Client: A glutamate stands out at this site, a charge on a target helix right beside a hydrophobic patch. The target is a DUF1652 domain-containing protein from Pseudomonadaceae, or one domain of it: MKRSEHLTVTDIETVLNNSMRSVRSKCRVEADRTLTVQLNYQDEDFTVVGISRDQYRDVQSLRQLGRHLLEEIEATIIMSAMRNNTSLRAKAQAH

The starting minibinder has 74 residues: SNPPGYRLDEPTLEFLISKTAELIEELREEYARAVEEGAPEEEVERIYNLIMMGREYLRDLLRRLEEVRRAAAQ

Predicted starting complex, target first:
């Protein structure tokens, strides 16, 4: 396989981190070629498993994956931010 | 619109459920205070909607946790 057709784990982390501003990601490719992503938000870790190769093969697929991952935790993030800060609550609603 | 092909693991689902339940309880207390203190109707409605969103999310998380546990038992 040509190197230009593969994203490194670092490349994947960079794309996901750019897609999820307040969330940091660490990734590893498993022996079965699925991707495991550990998301960190405010010192809390969320682990996502079983991501198929077609979801992390290229930048476009990774951006779509990032949107789905944010949706998984979005309600908890918004509820926590709104509980702790009225201005964040107003800002989150405007989105 | 297509369902993603990944899964949240059991510890993540358990954490999200616990956190969501805690936040819903805090919002219920905030709702009660807002009503008692005569807050604007718009603010009371926003808190109520957040509670309802949280309950729907919690129900989905519980369903997904049951699925993960059932798969592990097989």
């Amino acid at each position: 396989m040509k190197r230009s057709e593969h994203l490194t784990v670092t490349d994947i982390e960079t794309v996901l981190n750019n897609s999820m501003r307040s969330v940091r990601s660490k990734c590893r490719v498993e022996a079965d070629r699925t991707l495991t992503v550990q998301l960190n938000y405010q010192d809390e870790d969320f682990t996502v498993v079983g991501i198929s190769r077609d979801q992390y093969r290229d930048v476009q697929s990774l951006r779509q994956l990032g949107r789905h991952l944010l949706e998984e935790i979005e309600a908890t993030i918004i509820m926590s931010a709104m509980r702790n800060n009225t201005s964040l609550r107003a800002k989150a609603q405007a989105h | 619109s297509n369902p993603p092909g990944y899964r949240l693991d059991e510890p993540t689902l358990e954490f999200l459920i616990s956190k969501t339940a805690e936040l819903i309880e805090e919002l219920r207390e905030e709702y009660a205070r807002a009503v008692e203190e005569g807050a604007p109707e718009e603010e009371v409605e926003r808190i109520y909607n957040l509670i309802m969103m949280g309950r729907e999310y919690l129900r989905d998380l519980l369903r997904r946790l049951e699925e993960v546990r059932r798969a592990a038992a097989q």

Consultant: That is the target's Glu72. The binder meets it with Tyr6, on a loop running along a target strand, and with Tyr57 and Arg64, on the second of its two helices. Every structure and change in binding here comes from prediction, not measurement.

Client: How do the binder substitutions A21E and L50N fare?

Consultant: The mutant outperforms the start in silico and becomes the working design. Glu21, on the first helix, has no stable target contact. Asn50, on the second, lies against the target's Met82 as leucine did. The binder shifts, bringing its Met53 onto Met82 too, which may help, but neither substitution can be credited alone.

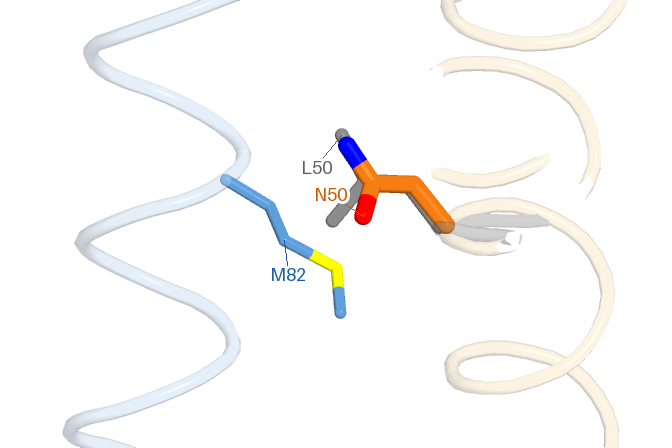
L50N beside target Met82, with the old binder laid onto the new pose; the old side chain is gray, the new orange and the target blue. The close-ups each come from a single predicted structure, whose polar contacts are dashed; the text follows the consensus of the predictions, so the two can differ.

Client: What about N50L with Y57L?

Consultant: Predicted affinity decreases. The binder's Asn50 touches target Met82, while its Tyr57 rests on target Ala75 and Met79 and hydrogen-bonds to Thr76. The mutant cannot be placed reliably, so the leucines' contacts are unknown.

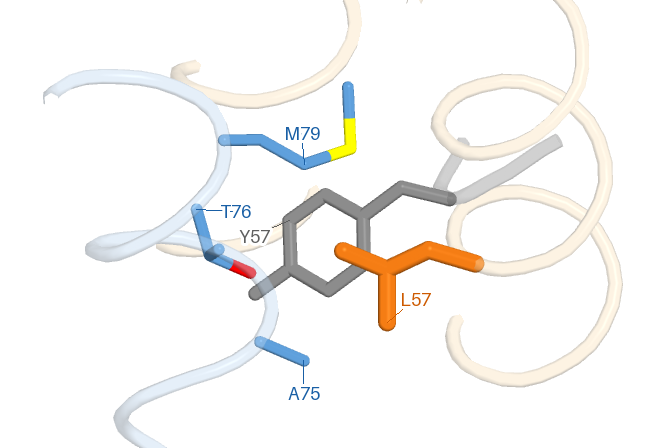
Y57L with target Ala75, Thr76 and Met79.

Client: And Y6I with Y57F?

Consultant: That is far inferior by the score, with no dependable pose. Binder Tyr6 normally nestles among target Val48, Ile51, Leu65, His68, Leu69 and Glu72. Isoleucine may fill that space poorly, and Phe57 lacks the hydroxyl for bonding to target Thr76. Either could contribute.

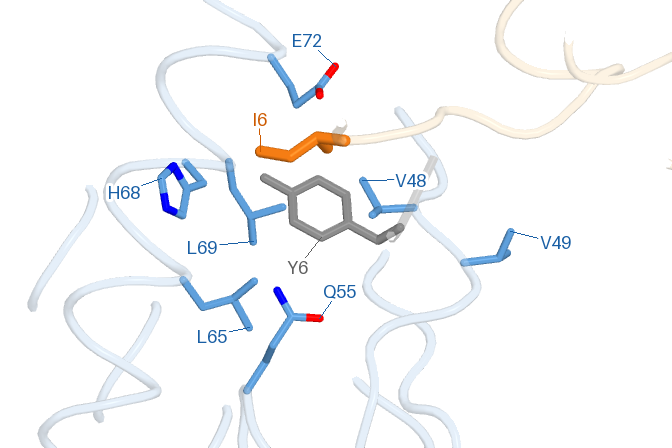
Y6I laid onto the earlier pose, among target residues including Val48, His68 and Glu72.

Client: D9S with Y57W?

Consultant: It underperforms heavily in silico, and its placement is uncertain. The binder's loop residue Asp9 pairs backbone to backbone with target Thr47 and touches Val49. Serine might change the loop's shape, or the bulkier Trp57 might sit badly against the target helix.

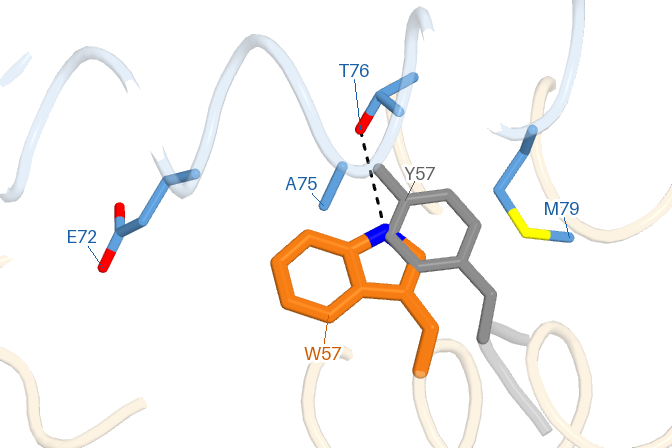
Y57W with target Glu72, Ala75, Thr76 and Met79.

Client: What does Y57L do alone?

Consultant: Predicted affinity decreases. Leu57 touches target Thr76 but gives up tyrosine's hydrogen bond and its contacts with Ala75 and Met79, and the binder shifts. Tyrosine's reach and polar tip seem to suit this stretch of helix better.

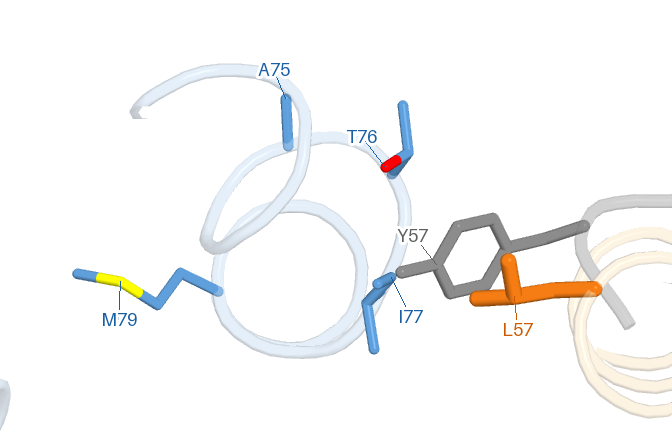
Y57L with target Ala75, Thr76, Ile77 and Met79.

Client: D9E with M53I?

Consultant: This mutant is far inferior by the score and yields no trustworthy pose. Aspartate often caps the start of a helix, which glutamate does less well. Branched isoleucine may also fail to match the flexible Met53 against target Met79 and Met82. Both explanations are conjecture.

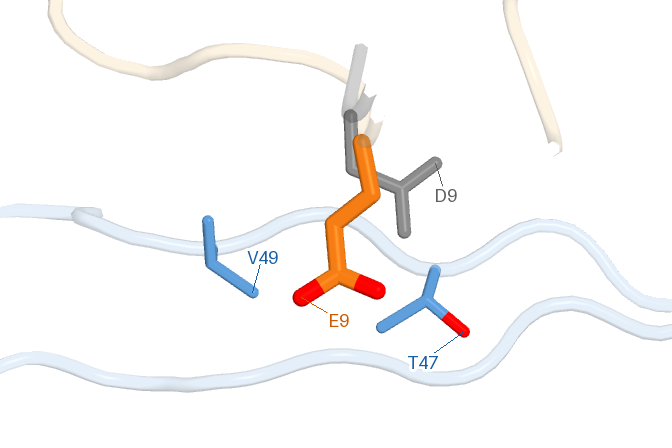
D9E beside target Thr47 and Val49.

Client: N49G?

Consultant: Predicted affinity is essentially unchanged. Neither residue at this second-helix position makes a lasting target contact, and the working design keeps Asn49.

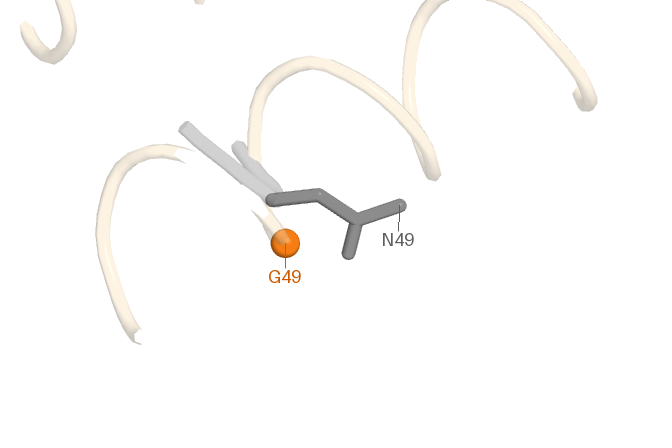
N49G, with no target residue near enough to draw.

Client: F15K with E43L?

Consultant: Predicted affinity increases, and both are carried forward. On the first helix, Phe15 has no stable contact, whereas Lys15 forms a salt bridge with target Glu44 and a hydrogen bond to the backbone of Asp45. A positive charge plausibly suits that acidic strand. Position 43, on the second helix, shows no steady contact before or after, though Leu43 may still contribute.

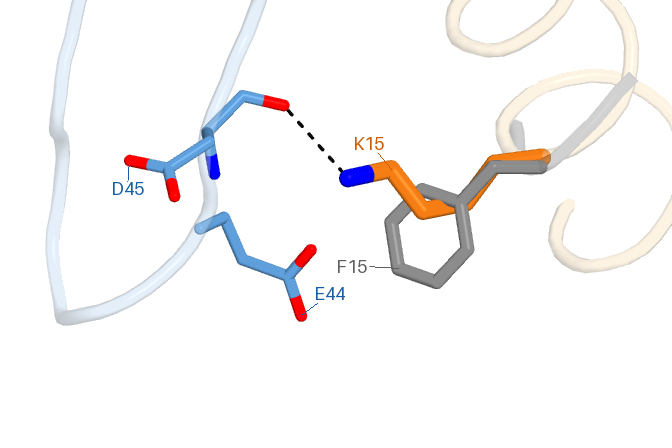
F15K with target Glu44 and Asp45.

Client: What happens with G5R?

Consultant: It is superior by the score and joins the working design. Gly5 only grazes target Gly50 and Gln55, while Arg5 makes a backbone hydrogen bond to Gln55. The binder's Pro4 gains target Gln64 and Leu65, and its Tyr6 trades contact with Ile51 for a bond to the His68 backbone. Replacing flexible glycine may settle the loop, so charge need not be the reason.

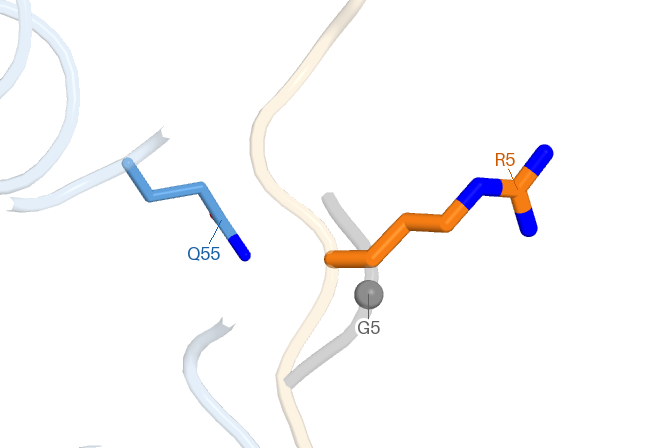
G5R beside target Gln55.

Client: Y6F with R64K?

Consultant: The pair underperforms in silico. Phe6 still occupies the hydrophobic patch but loses tyrosine's hydrogen bonds to target His68 and Glu72, while Lys64 keeps the salt bridge to Glu72. The missing hydroxyl is a plausible cause, though not an isolated one. The binder's Leu43 and Arg46 also lose contacts that the working design now makes with target Thr86 and Asn85.

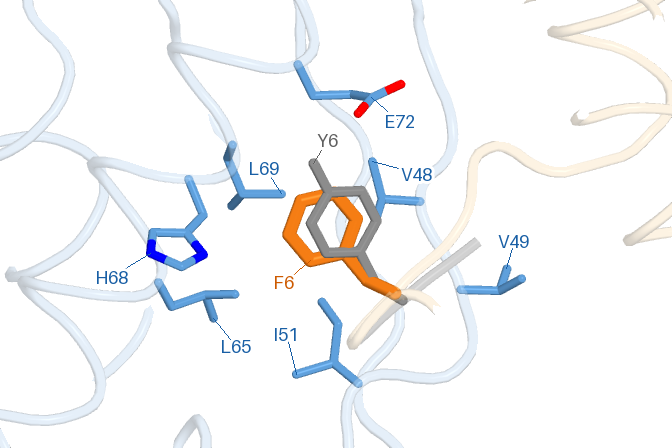
Y6F among target residues including Val48, Ile51, His68 and Glu72.

Client: L8F?

Consultant: Predicted affinity decreases. In the binder's loop, Leu8 only brushes the target, and Phe8 presses on its Val48 and Glu72. However, binder Pro4 loses target Gln64 and Leu65, and Tyr6 loses its bond to His68. The ring seems to gain contact at its neighbors' expense.

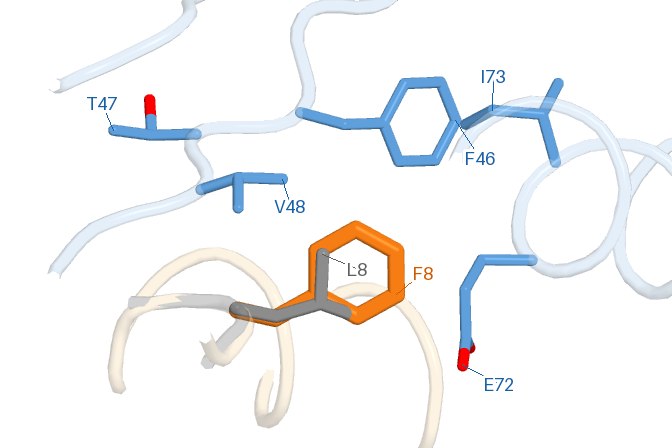
L8F with target Phe46, Thr47, Val48, Glu72 and Ile73.

Client: T12G with L27F?

Consultant: Predicted affinity decreases sharply, and no reliable pose emerges. On the first helix, Thr12 touches target Phe46 and bonds to the Thr47 backbone, while Leu27 meets target Met82. Glycine removes a side chain and tends to weaken helices, and phenylalanine adds bulk, so either could be responsible.

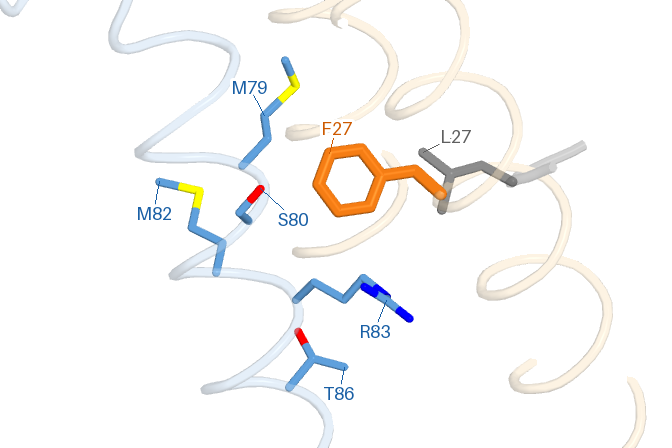
L27F near target Met79, Ser80, Met82, Arg83 and Thr86.

Client: K19D with N50L?

Consultant: It is far inferior by the score. Lys19, on the first helix, forms a salt bridge with target Glu44; Asp19 loses it and merely skims Arg83. Leu50 still meets target Met82, but the binder's Leu43 and Arg46 lose contacts with Thr86, Leu88 and Asn85. Both the charge reversal and the disturbed second helix could matter.

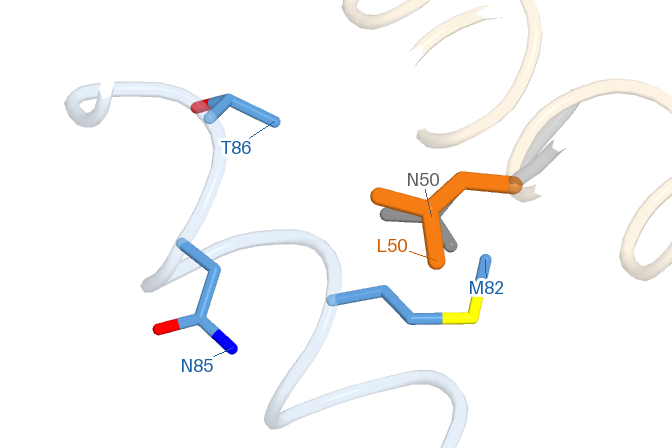
N50L with target Met82, Asn85 and Thr86.

Client: E22S, R28T and A71I together?

Consultant: The mutant outperforms the working design in silico and replaces it. Ser22, on the first helix, just brushes target Arg83, where Glu22 has no stable contact. Binder positions 28 and 71 have none before or after. The contacts do not explain this gain.

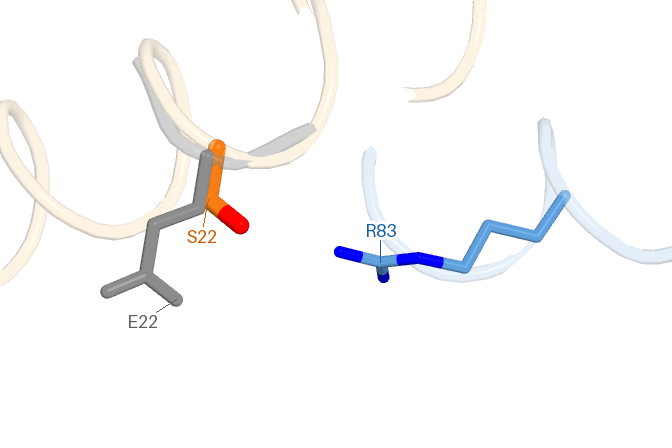
E22S beside target Arg83.

Client: R7K with L43E?

Consultant: It underperforms by a wide margin in silico. Lys7 keeps the loop's backbone pairing with target Val49 but loses arginine's packing there. Leu43 by now lies against target Thr86, Leu88 and Lys91, and Glu43 holds none of them. Lost packing at both ends of the interface may account for the drop.

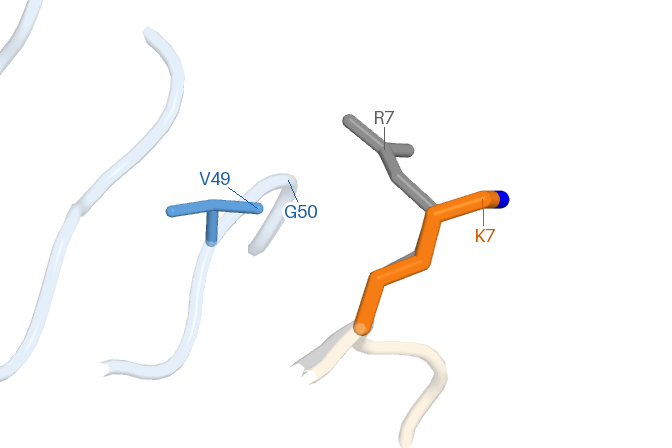
R7K with target Val49 and Gly50.

Client: E37Y, I47L and Y57W?

Consultant: That mutant is inferior by the score. Tyr37 loses glutamate's faint touch on target Leu88, and Leu47 meets Thr86 as isoleucine did. Trp57 keeps target Met79 but leaves Ala75 for Ile78 and Met82, while binder Leu27 loses Met82. The larger ring may rearrange the packing without improving it.

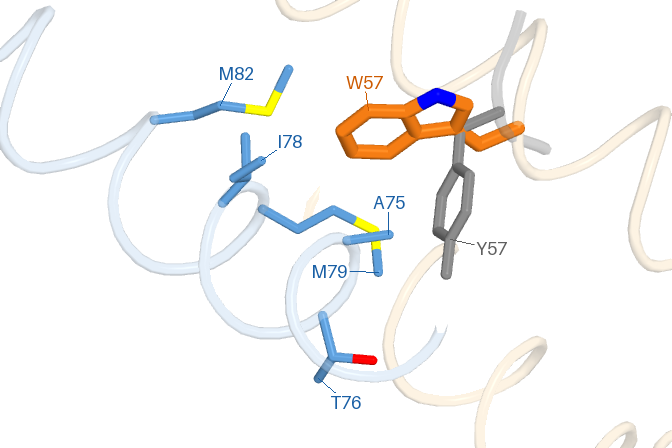
Y57W with target Ala75, Thr76, Ile78, Met79 and Met82.

Client: L23M, E26L and L27F, all on the first helix?

Consultant: Predicted affinity decreases. Met23 loses leucine's contact with target Met82, while Phe27 keeps Met82 and adds Arg83. Leu26 still touches target Arg83 but cannot form glutamate's salt bridge. That arginine may prefer a charged partner, although the three effects cannot be separated.

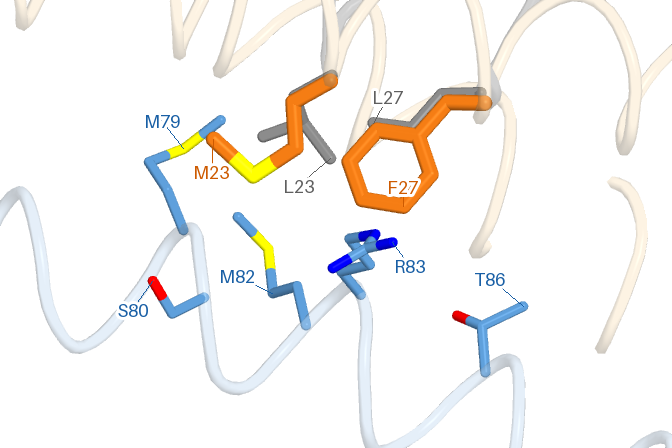
L23M and L27F with target Met79, Ser80, Met82, Arg83 and Thr86.

Client: R5G, Y6W and K15R?

Consultant: The mutant underperforms in silico. Gly5 loses the bond to target Gln55. Trp6 stays in the hydrophobic patch but loses target Leu65 and the hydrogen bond to Glu72. Arg15 bonds to the target's Asp45 backbone as lysine does, so the loop substitutions seem the likelier cause.

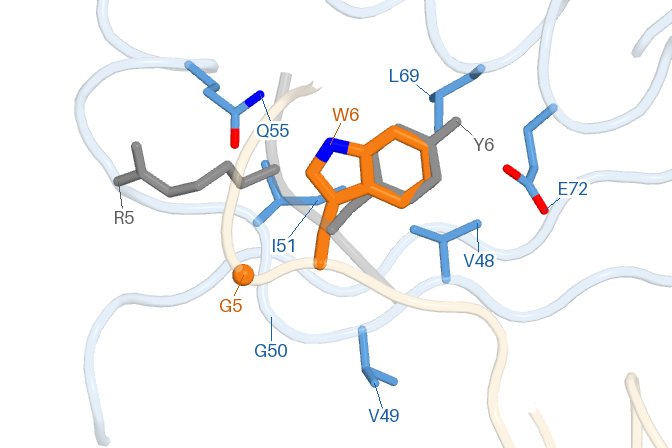
Y6W and R5G among target residues including Val48, Gln55, Leu69 and Glu72.

Client: Which design comes out best?

Consultant: The one carrying G5R, F15K, A21E, E22S, R28T, E43L, L50N and A71I. It is far superior to the start by the score, and its interface is predicted with confidence: SNPPRYRLDEPTLEKLISKTESLIEELTEEYARAVEEGAPEELVERIYNNIMMGREYLRDLLRRLEEVRRIAAQ

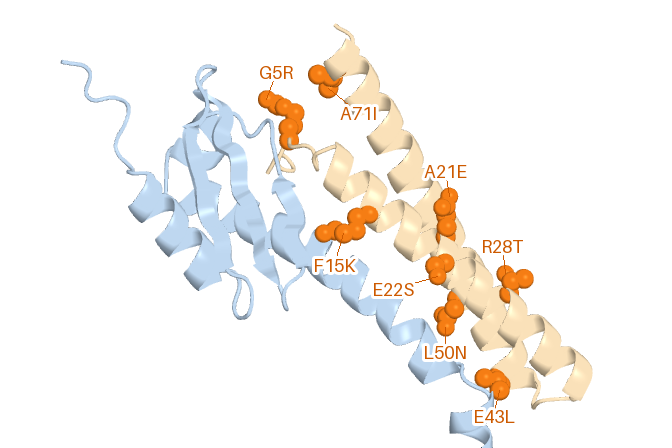
The final complex, with the target pale blue, the binder pale orange and side chains that differ from the start as orange spheres.

Client: So what does this target want from a binder?

Consultant: The predictions favor a loop whose backbone pairs with target Val49 and Thr47 through Arg7 and Asp9, followed by Thr12 and Leu16 against target Phe46. They favor arginine over glycine at binder position 5, and tyrosine at 6, offering a ring to the hydrophobic patch and a hydroxyl to target Glu72.

Along the target helix, they favor binder Tyr57 against Ala75 and Met79, binder Leu23, Leu27, Asn50 and Met53 around Met82, and binder Leu43 near Thr86 and Leu88. Charges are best matched: binder Lys15 and Lys19 face the acidic strand, Glu26 faces target Arg83, and Arg64 faces target Glu72.

Single substitutions argue against phenylalanine at binder position 8 and leucine at 57. Less certainly, because they come in combinations, the predictions disfavor the other replacements tried for Tyr6 and Tyr57, changes to Asp9 or Thr12, acids at 19 or 43, and phenylalanine at 27.